User: The target is an archaeal cytoplasmic protein, or possibly one domain of it. Where does an 84-residue minibinder sit on it?
Target sequence: MFEKIAEKFKKKSNFPDDADGNVLRGLVDRGVDLSRPCVVEFFITIPNESKGKELLKILEENNFKDCRLYHNVPDEHYDFEDSWDIIYTKKFVITYDEIVNIQNKLDELSKPFDSHIDGWGTFGPKQD
Starting binder: MSLYEKLKEYVEKIKDIAEKVKKAKEEGNEEELSKARRLQRFLAKEIKKEGLGSALKSFLKKVAKEFGLDLDDPIIYFIFDFFQ

A model of the two together, with the target as the first chain:
Amino acid sequence: MFEKIAEKFKKKSNFPDDADGNVLRGLVDRGVDLSRPCVVEFFITIPNESKGKELLKILEENNFKDCRLYHNVPDEHYDFEDSWDIIYTKKFVITYDEIVNIQNKLDELSKPFDSHIDGWGTFGPKQD
Amino acid sequence: MSLYEKLKEYVEKIKDIAEKVKKAKEEGNEEELSKARRLQRFLAKEIKKEGLGSALKSFLKKVAKEFGLDLDDPIIYFIFDFFQ
């Protein structure tokens, strides 16, 4: 019994000690069920609209479906810096390796456009 | 603005974003959910830029009930995970 419990905690603590592993550990610690498909968003920071439109075409050609270009303009309530992002959205069963693999592929495709991967996030499994 | 007042402002924005996410999920409104995620990301980047992540996390734990926030809600914690 104790060996089974210790093994379970050991597997939980086996996430790598990096930014992605810390996010995954936090999700599990808060009760998010990573065995279910989650809607995950990956963020790409882009210098301007022109580069964003070029990158969107490249991402679609490389089978990254559901990419959207956003112009983030501050308003009265949220006075953040004017900026441009592409958000790639995918529903899948999250693993550390897939999160890293997706980020690496997105970053590789982004570099020619002076753009870069800038994190990821999820609100967990879709309700329903 | 004092550190305390700045931290209070961030907690109010976290609460606002959490409410938007909850409503968007209940309504199945994917566009509003995506907007709320983008706002959360921008807030997280601002907090990281100012070096206030640890201070805000500690402050939030102290005041969560006062502001009506559920610290077991993954939405509240997601902003901190961008800081790692």

Model: Across a strand surface bearing target E41, F43 and D118, bordered by a helix with R30 and loops with F80 and F123. All structures and binding outcomes here are computed, not measured.

User: Would the binder hold on more firmly with S34D/R37L/R38K?

Model: No, less firmly, by prediction. In the binder's second helix, S34 and R37 originally bond to target E41, and R38 lies against target Y70 and I87. The variant has no reliable pose; swapping E41's partners for an acid and a hydrocarbon may be responsible.

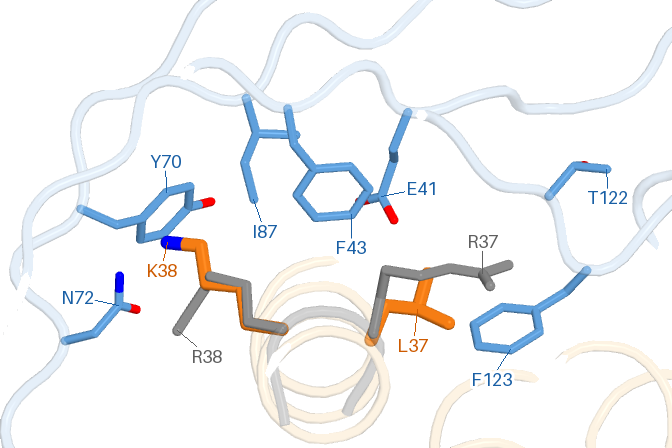
R37L and R38K overlaid on the earlier pose near E41 and Y70, with old side chains gray, new ones orange and target residues blue. Throughout, dashed lines are the polar contacts of just the one model drawn; the text goes by what most predictions agree on, which may be fewer bonds.

User: Does R37K/Q40L/F42K retain less affinity than the starting design?

Model: No, predicted affinity is similar, so the start remains the incumbent, the best so far. Lysines preserve position 37's salt bridge to target E41 and position 42's contact with target N72 and F80. Binder L40 finds no lasting partner.

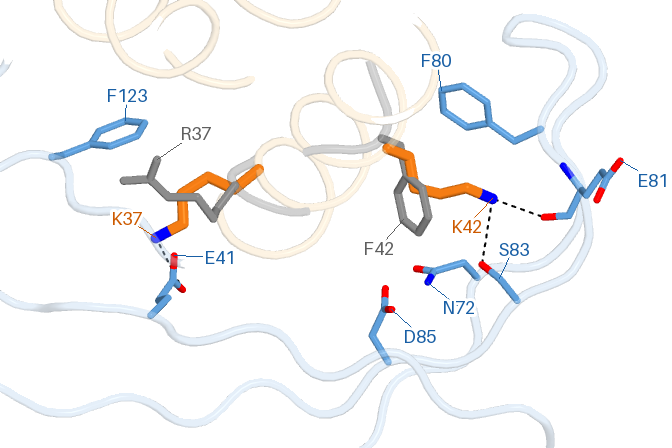
F42K and R37K with target E41, N72 and F80.

User: Is F83K an upgrade or a downgrade?

Model: A predicted upgrade, and the new incumbent. Phenylalanine in the binder's tail has no stable contact. Lysine lies along target A19, V23 and W120, salt-bridges D20 and hydrogen-bonds Q103, while its backbone pairs with W120's. This probably anchors the tail.

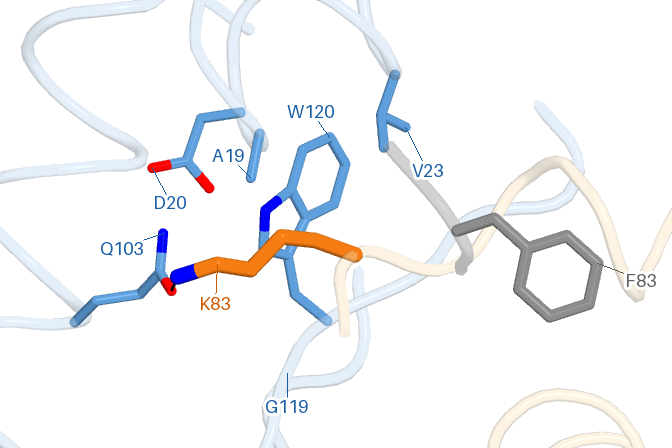
F83K near target D20, Q103 and W120, with the old binder overlaid on the new pose.

User: Does F42I make the binder less sticky?

Model: No, it is modelled as about equally sticky. Isoleucine meets target N72 and F80 as phenylalanine does, so the ring seems dispensable. The incumbent stays.

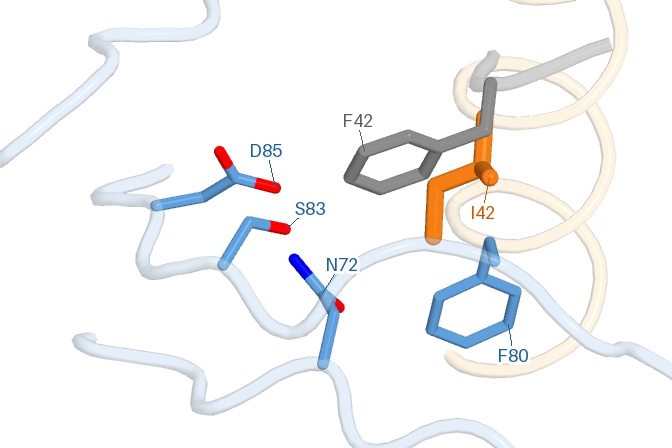
F42I beside target N72 and F80.

User: Does E32R/F42H/K45H reduce affinity?

Model: Yes, predicted affinity falls. Histidine preserves position 42's contacts, but binder 32 loses its hydrogen bond to target Y78, and 45 its salt bridge to target D118. Either loss could contribute.

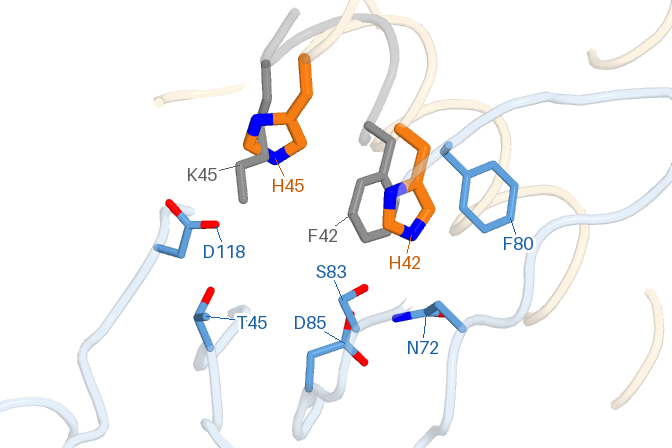
F42H and K45H with target N72, F80 and D118.

User: Would Q40R give a firmer hold?

Model: No, the computed hold is much the same. Arginine rests on target F123, which glutamine only grazes, but binder R37 leaves that ring, perhaps cancelling the gain.

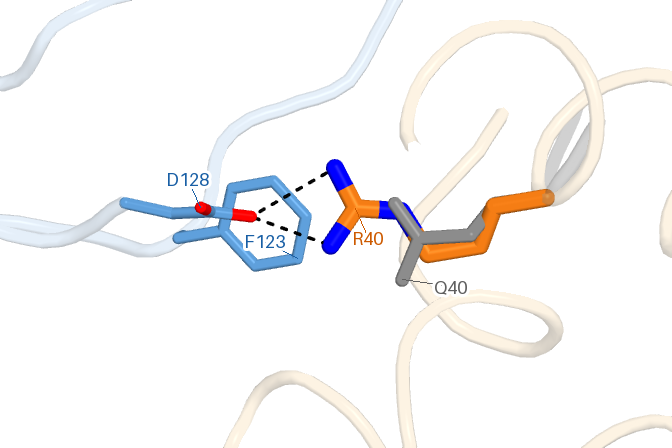
Q40R near target F123 and D128.

User: Does F42G retain less affinity than the incumbent?

Model: No, it is predicted to hold more, and takes over. Glycine gives up most contact with target N72 and F80, while binder D16 reaches target Y78 and L39 reaches target P74. Removing bulk may let the second helix settle differently, although glycine usually destabilizes helices.

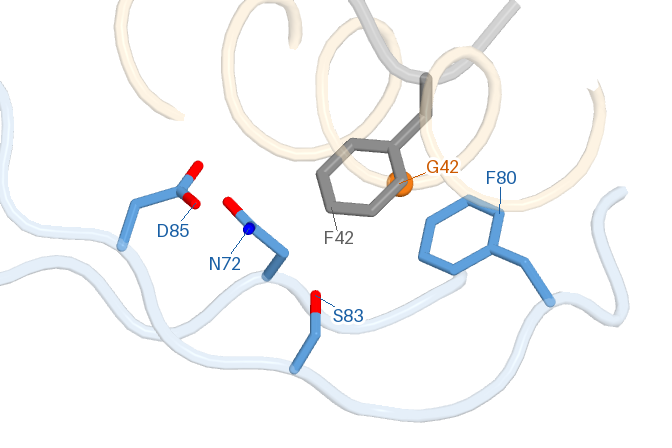
F42G opposite target N72 and F80.

User: Is K22R a step up or down?

Model: Up, in the predictions, and it is kept. Neither residue at this first-helix position steadily touches the target, so contacts offer no explanation.

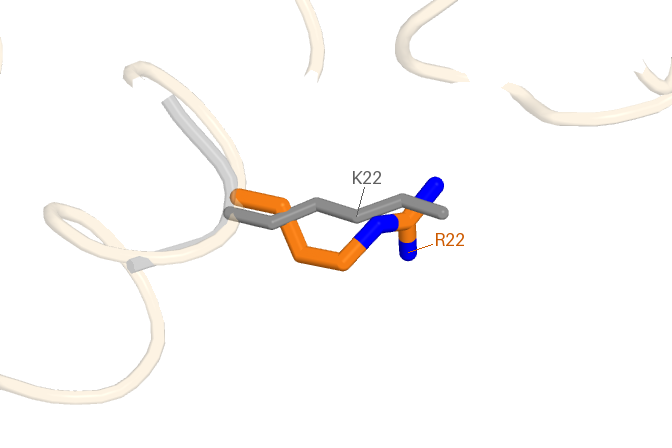
K22R, with no target residue close enough to draw.

User: Is the binder less sticky with F78Y/F82R/K83Q?

Model: Yes, it is expected to be. Binder Y78 adds a hydrogen bond to target E41, but R82 loses phenylalanine's contact with target W120, and Q83 loses lysine's bonds to target D20 and Q103. The tail's losses plausibly dominate.

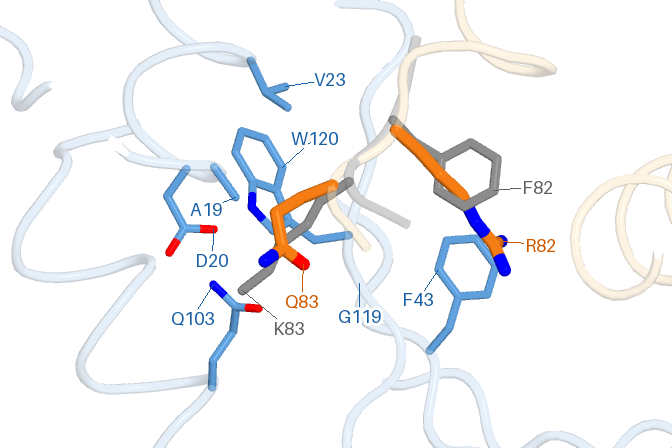
K83Q and F82R with target D20, F43, Q103 and W120.

User: Does R41Q lower affinity?

Model: Yes, computed affinity drops. Arginine, in the binder's second helix, salt-bridges target D85 and D118. Neutral glutamine still touches target F43 and hydrogen-bonds D85, but lets go of D118, which may be the costly part.

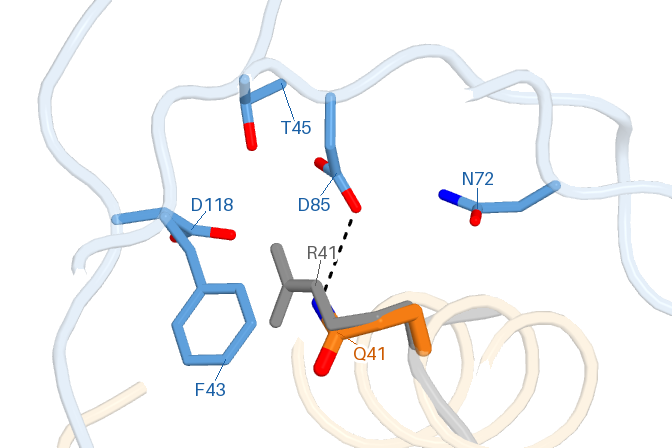
R41Q near target F43, D85 and D118.

User: Would K25Q/R37M/R41H bind more firmly?

Model: Yes, by prediction; it becomes the incumbent, in a shifted pose. Binder M37 trades a salt bridge to target E41 for packing across E41, F43 and G121 to F123, which suits a flexible nonpolar chain. Binder H41 replaces arginine's salt bridges with a hydrogen bond to target D118, and Q25 newly brushes target F123. No substitution can be credited alone.

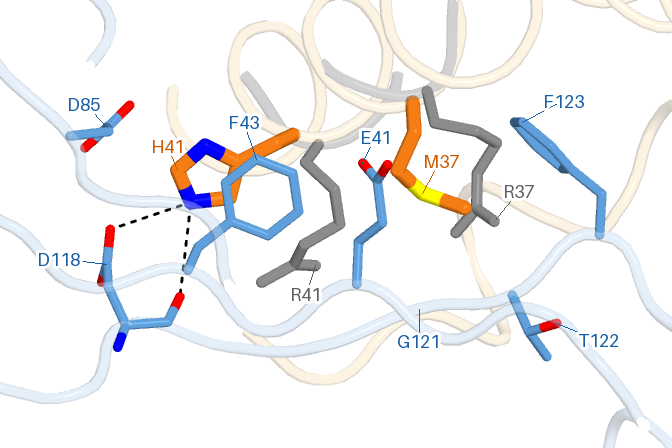
R37M and R41H near target F43, D118 and F123, with the old binder overlaid on the new pose.

User: Does Q40A retain less affinity?

Model: Yes, far less is predicted. Binder Q40 now lies against target F123; alanine falls short, and binder A36 loses the ring too. This pose seems to favor a longer side chain here.

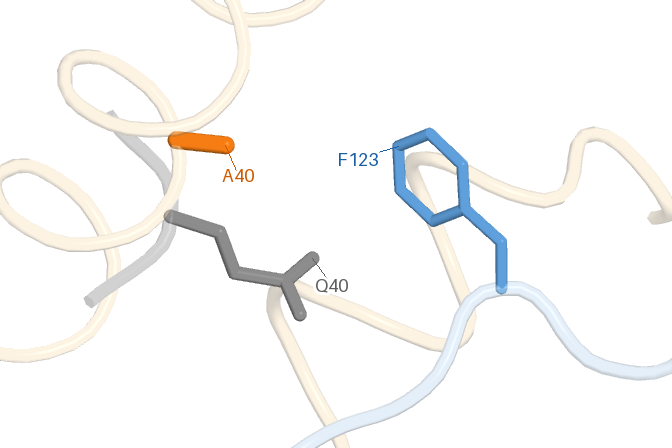
Q40A beside target F123.

User: Is the reversion K83F an upgrade or a downgrade?

Model: A large predicted downgrade. The bonds to target D20, Q103 and W120 vanish, and binder F82 leaves target F43, again suggesting that lysine secures the tail.

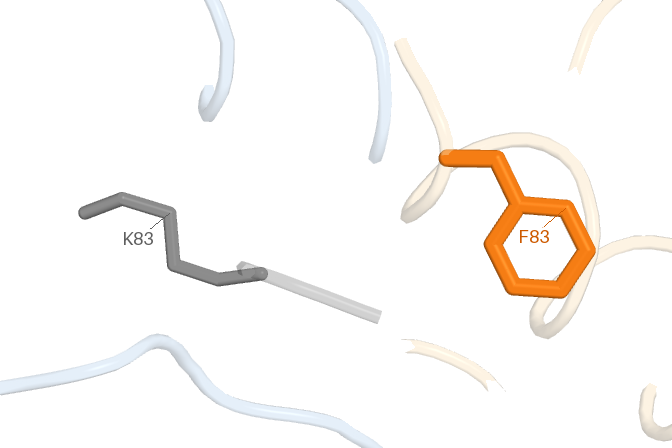
K83F with the old binder overlaid on the new pose and no target residue close enough to draw.

User: Does V21A/I75Y/F78A make it less sticky?

Model: No, modelled stickiness is about level, and the incumbent stays. In the binder's fourth helix, A78 loses target L27 and V32, while Y75 gains target F123, possibly compensating. Both alanines still touch F123.

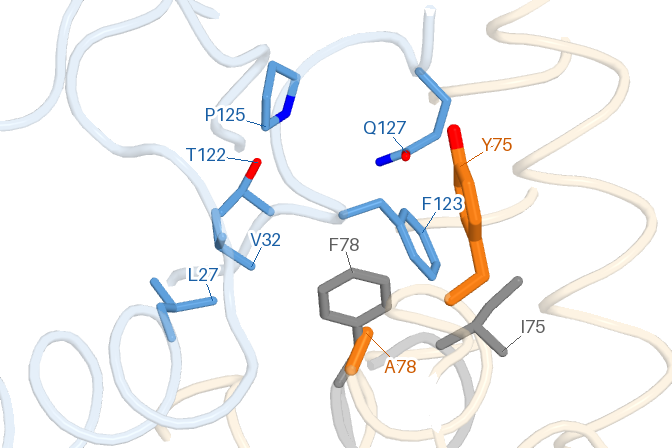
F78A and I75Y with target L27, V32 and F123.

User: Does D81M reduce affinity?

Model: Yes, predicted affinity falls sharply. Aspartate in the binder's tail sits against target G26 and L27 and salt-bridges R30. Uncharged methionine merely skims target V23, so that charge pair probably matters.

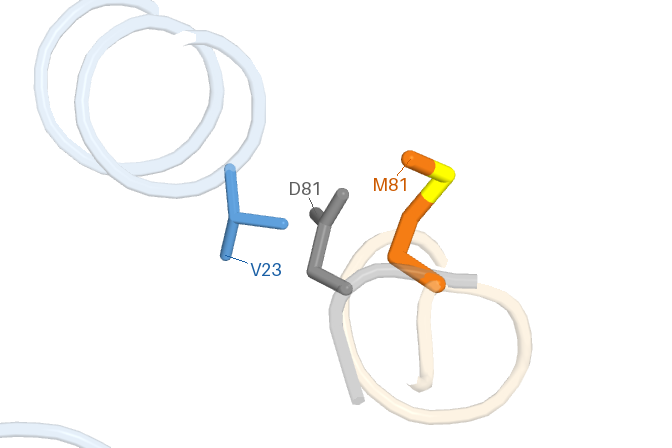
D81M near target V23, with the old binder overlaid on the new pose.

User: Would Y77L tighten the hold?

Model: No, the computed hold loosens. Both fourth-helix residues touch target R30, so the contacts leave this unexplained, though an aromatic face may suit arginine's flat, charged group better.

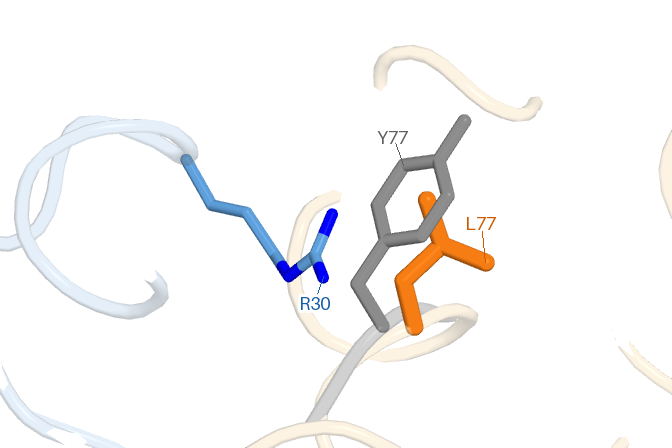
Y77L against target R30.

User: Does R38Q/L43I/F78L retain less affinity?

Model: Yes, much less, by prediction. Binder 38's hydrogen bond moves from target Y70 to N72, I43 adds target Y78 alongside F80, and L78 loses target L27 and V32. The earlier F78A variant tolerates that same loss, so the cause is unclear.

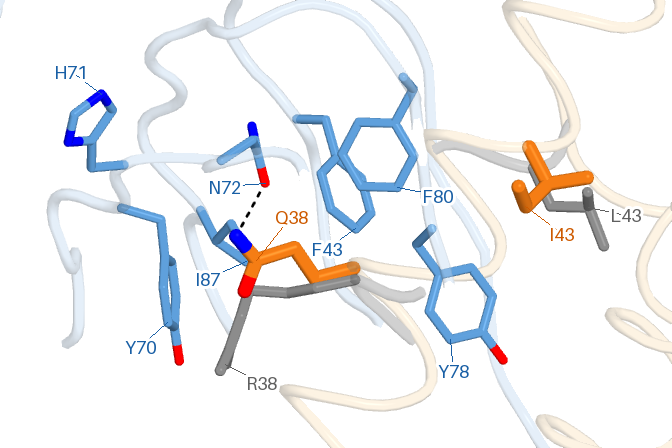
R38Q and L43I with target Y70, N72, Y78 and F80.

User: Is S34T/K61E/I76V a step up or down?

Model: A predicted step up, and the new incumbent. Threonine keeps serine's hydrogen bond to target E41 and adds packing against E41 and Y70, plausibly through its methyl group. Binder 61 and 76 make no steady contact before or after, but could contribute indirectly.

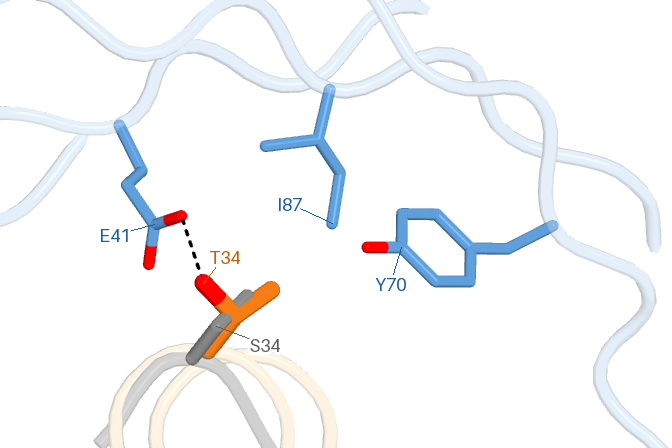
S34T with target E41, Y70 and I87.

User: Does Q25R leave the binder less sticky?

Model: No, predicted stickiness holds steady, so it is not kept. Arginine extends glutamine's hydrogen bonding from the backbone of target F123 to G124 and P125, but binder Q40 slips off F123, perhaps offsetting that.

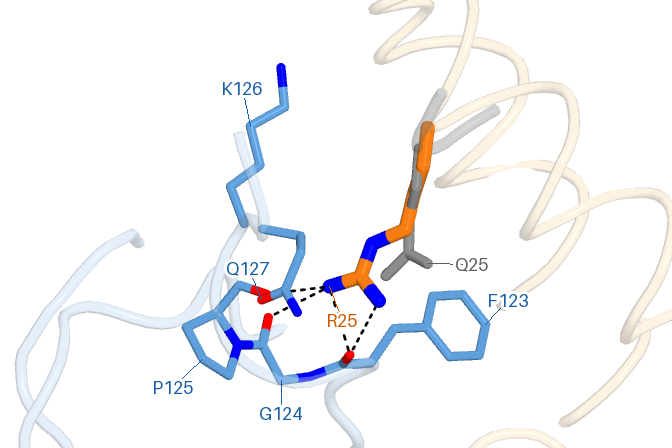
Q25R beside target F123, G124 and P125.

User: Which design is best overall?

Model: The one carrying K22R/K25Q/S34T/R37M/R41H/F42G/K61E/I76V/F83K, predicted to bind far better than the start, with a confidently modelled interface.
Final binder: MSLYEKLKEYVEKIKDIAEKVRKAQEEGNEEELTKAMRLQHGLAKEIKKEGLGSALKSFLEKVAKEFGLDLDDPIVYFIFDFKQ

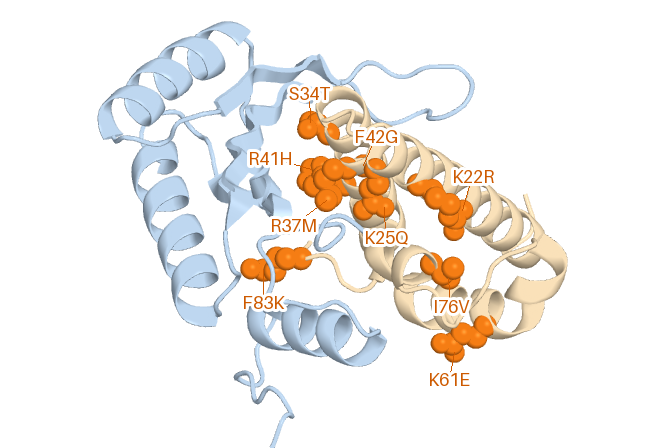
The final complex, with the target pale blue, the binder pale orange and substituted side chains as orange spheres.

User: What does this target want from a binder?

Model: The predictions favor a tail anchored by complementary charges: binder K83 for target D20 and Q103, and D81 for target R30. They also favor tyrosine at 77 against R30, and the best design keeps F82 against target F43 and W120.

Along the binder's second helix, they favor a long side chain at 40 against target F123, a residue at 41 that bonds to target D118, and minimal bulk at 42. Threonine at 34, bonded to target E41, and methionine at 37, spanning target F43 and F123, look suitable, though each is supported only alongside other substitutions.

The predictions argue against hydrophobic replacements at binder 81 or 83, alanine at 40, glutamine at 41 and leucine at 77. Extra contacts alone, as with Q25R, need not improve predicted binding.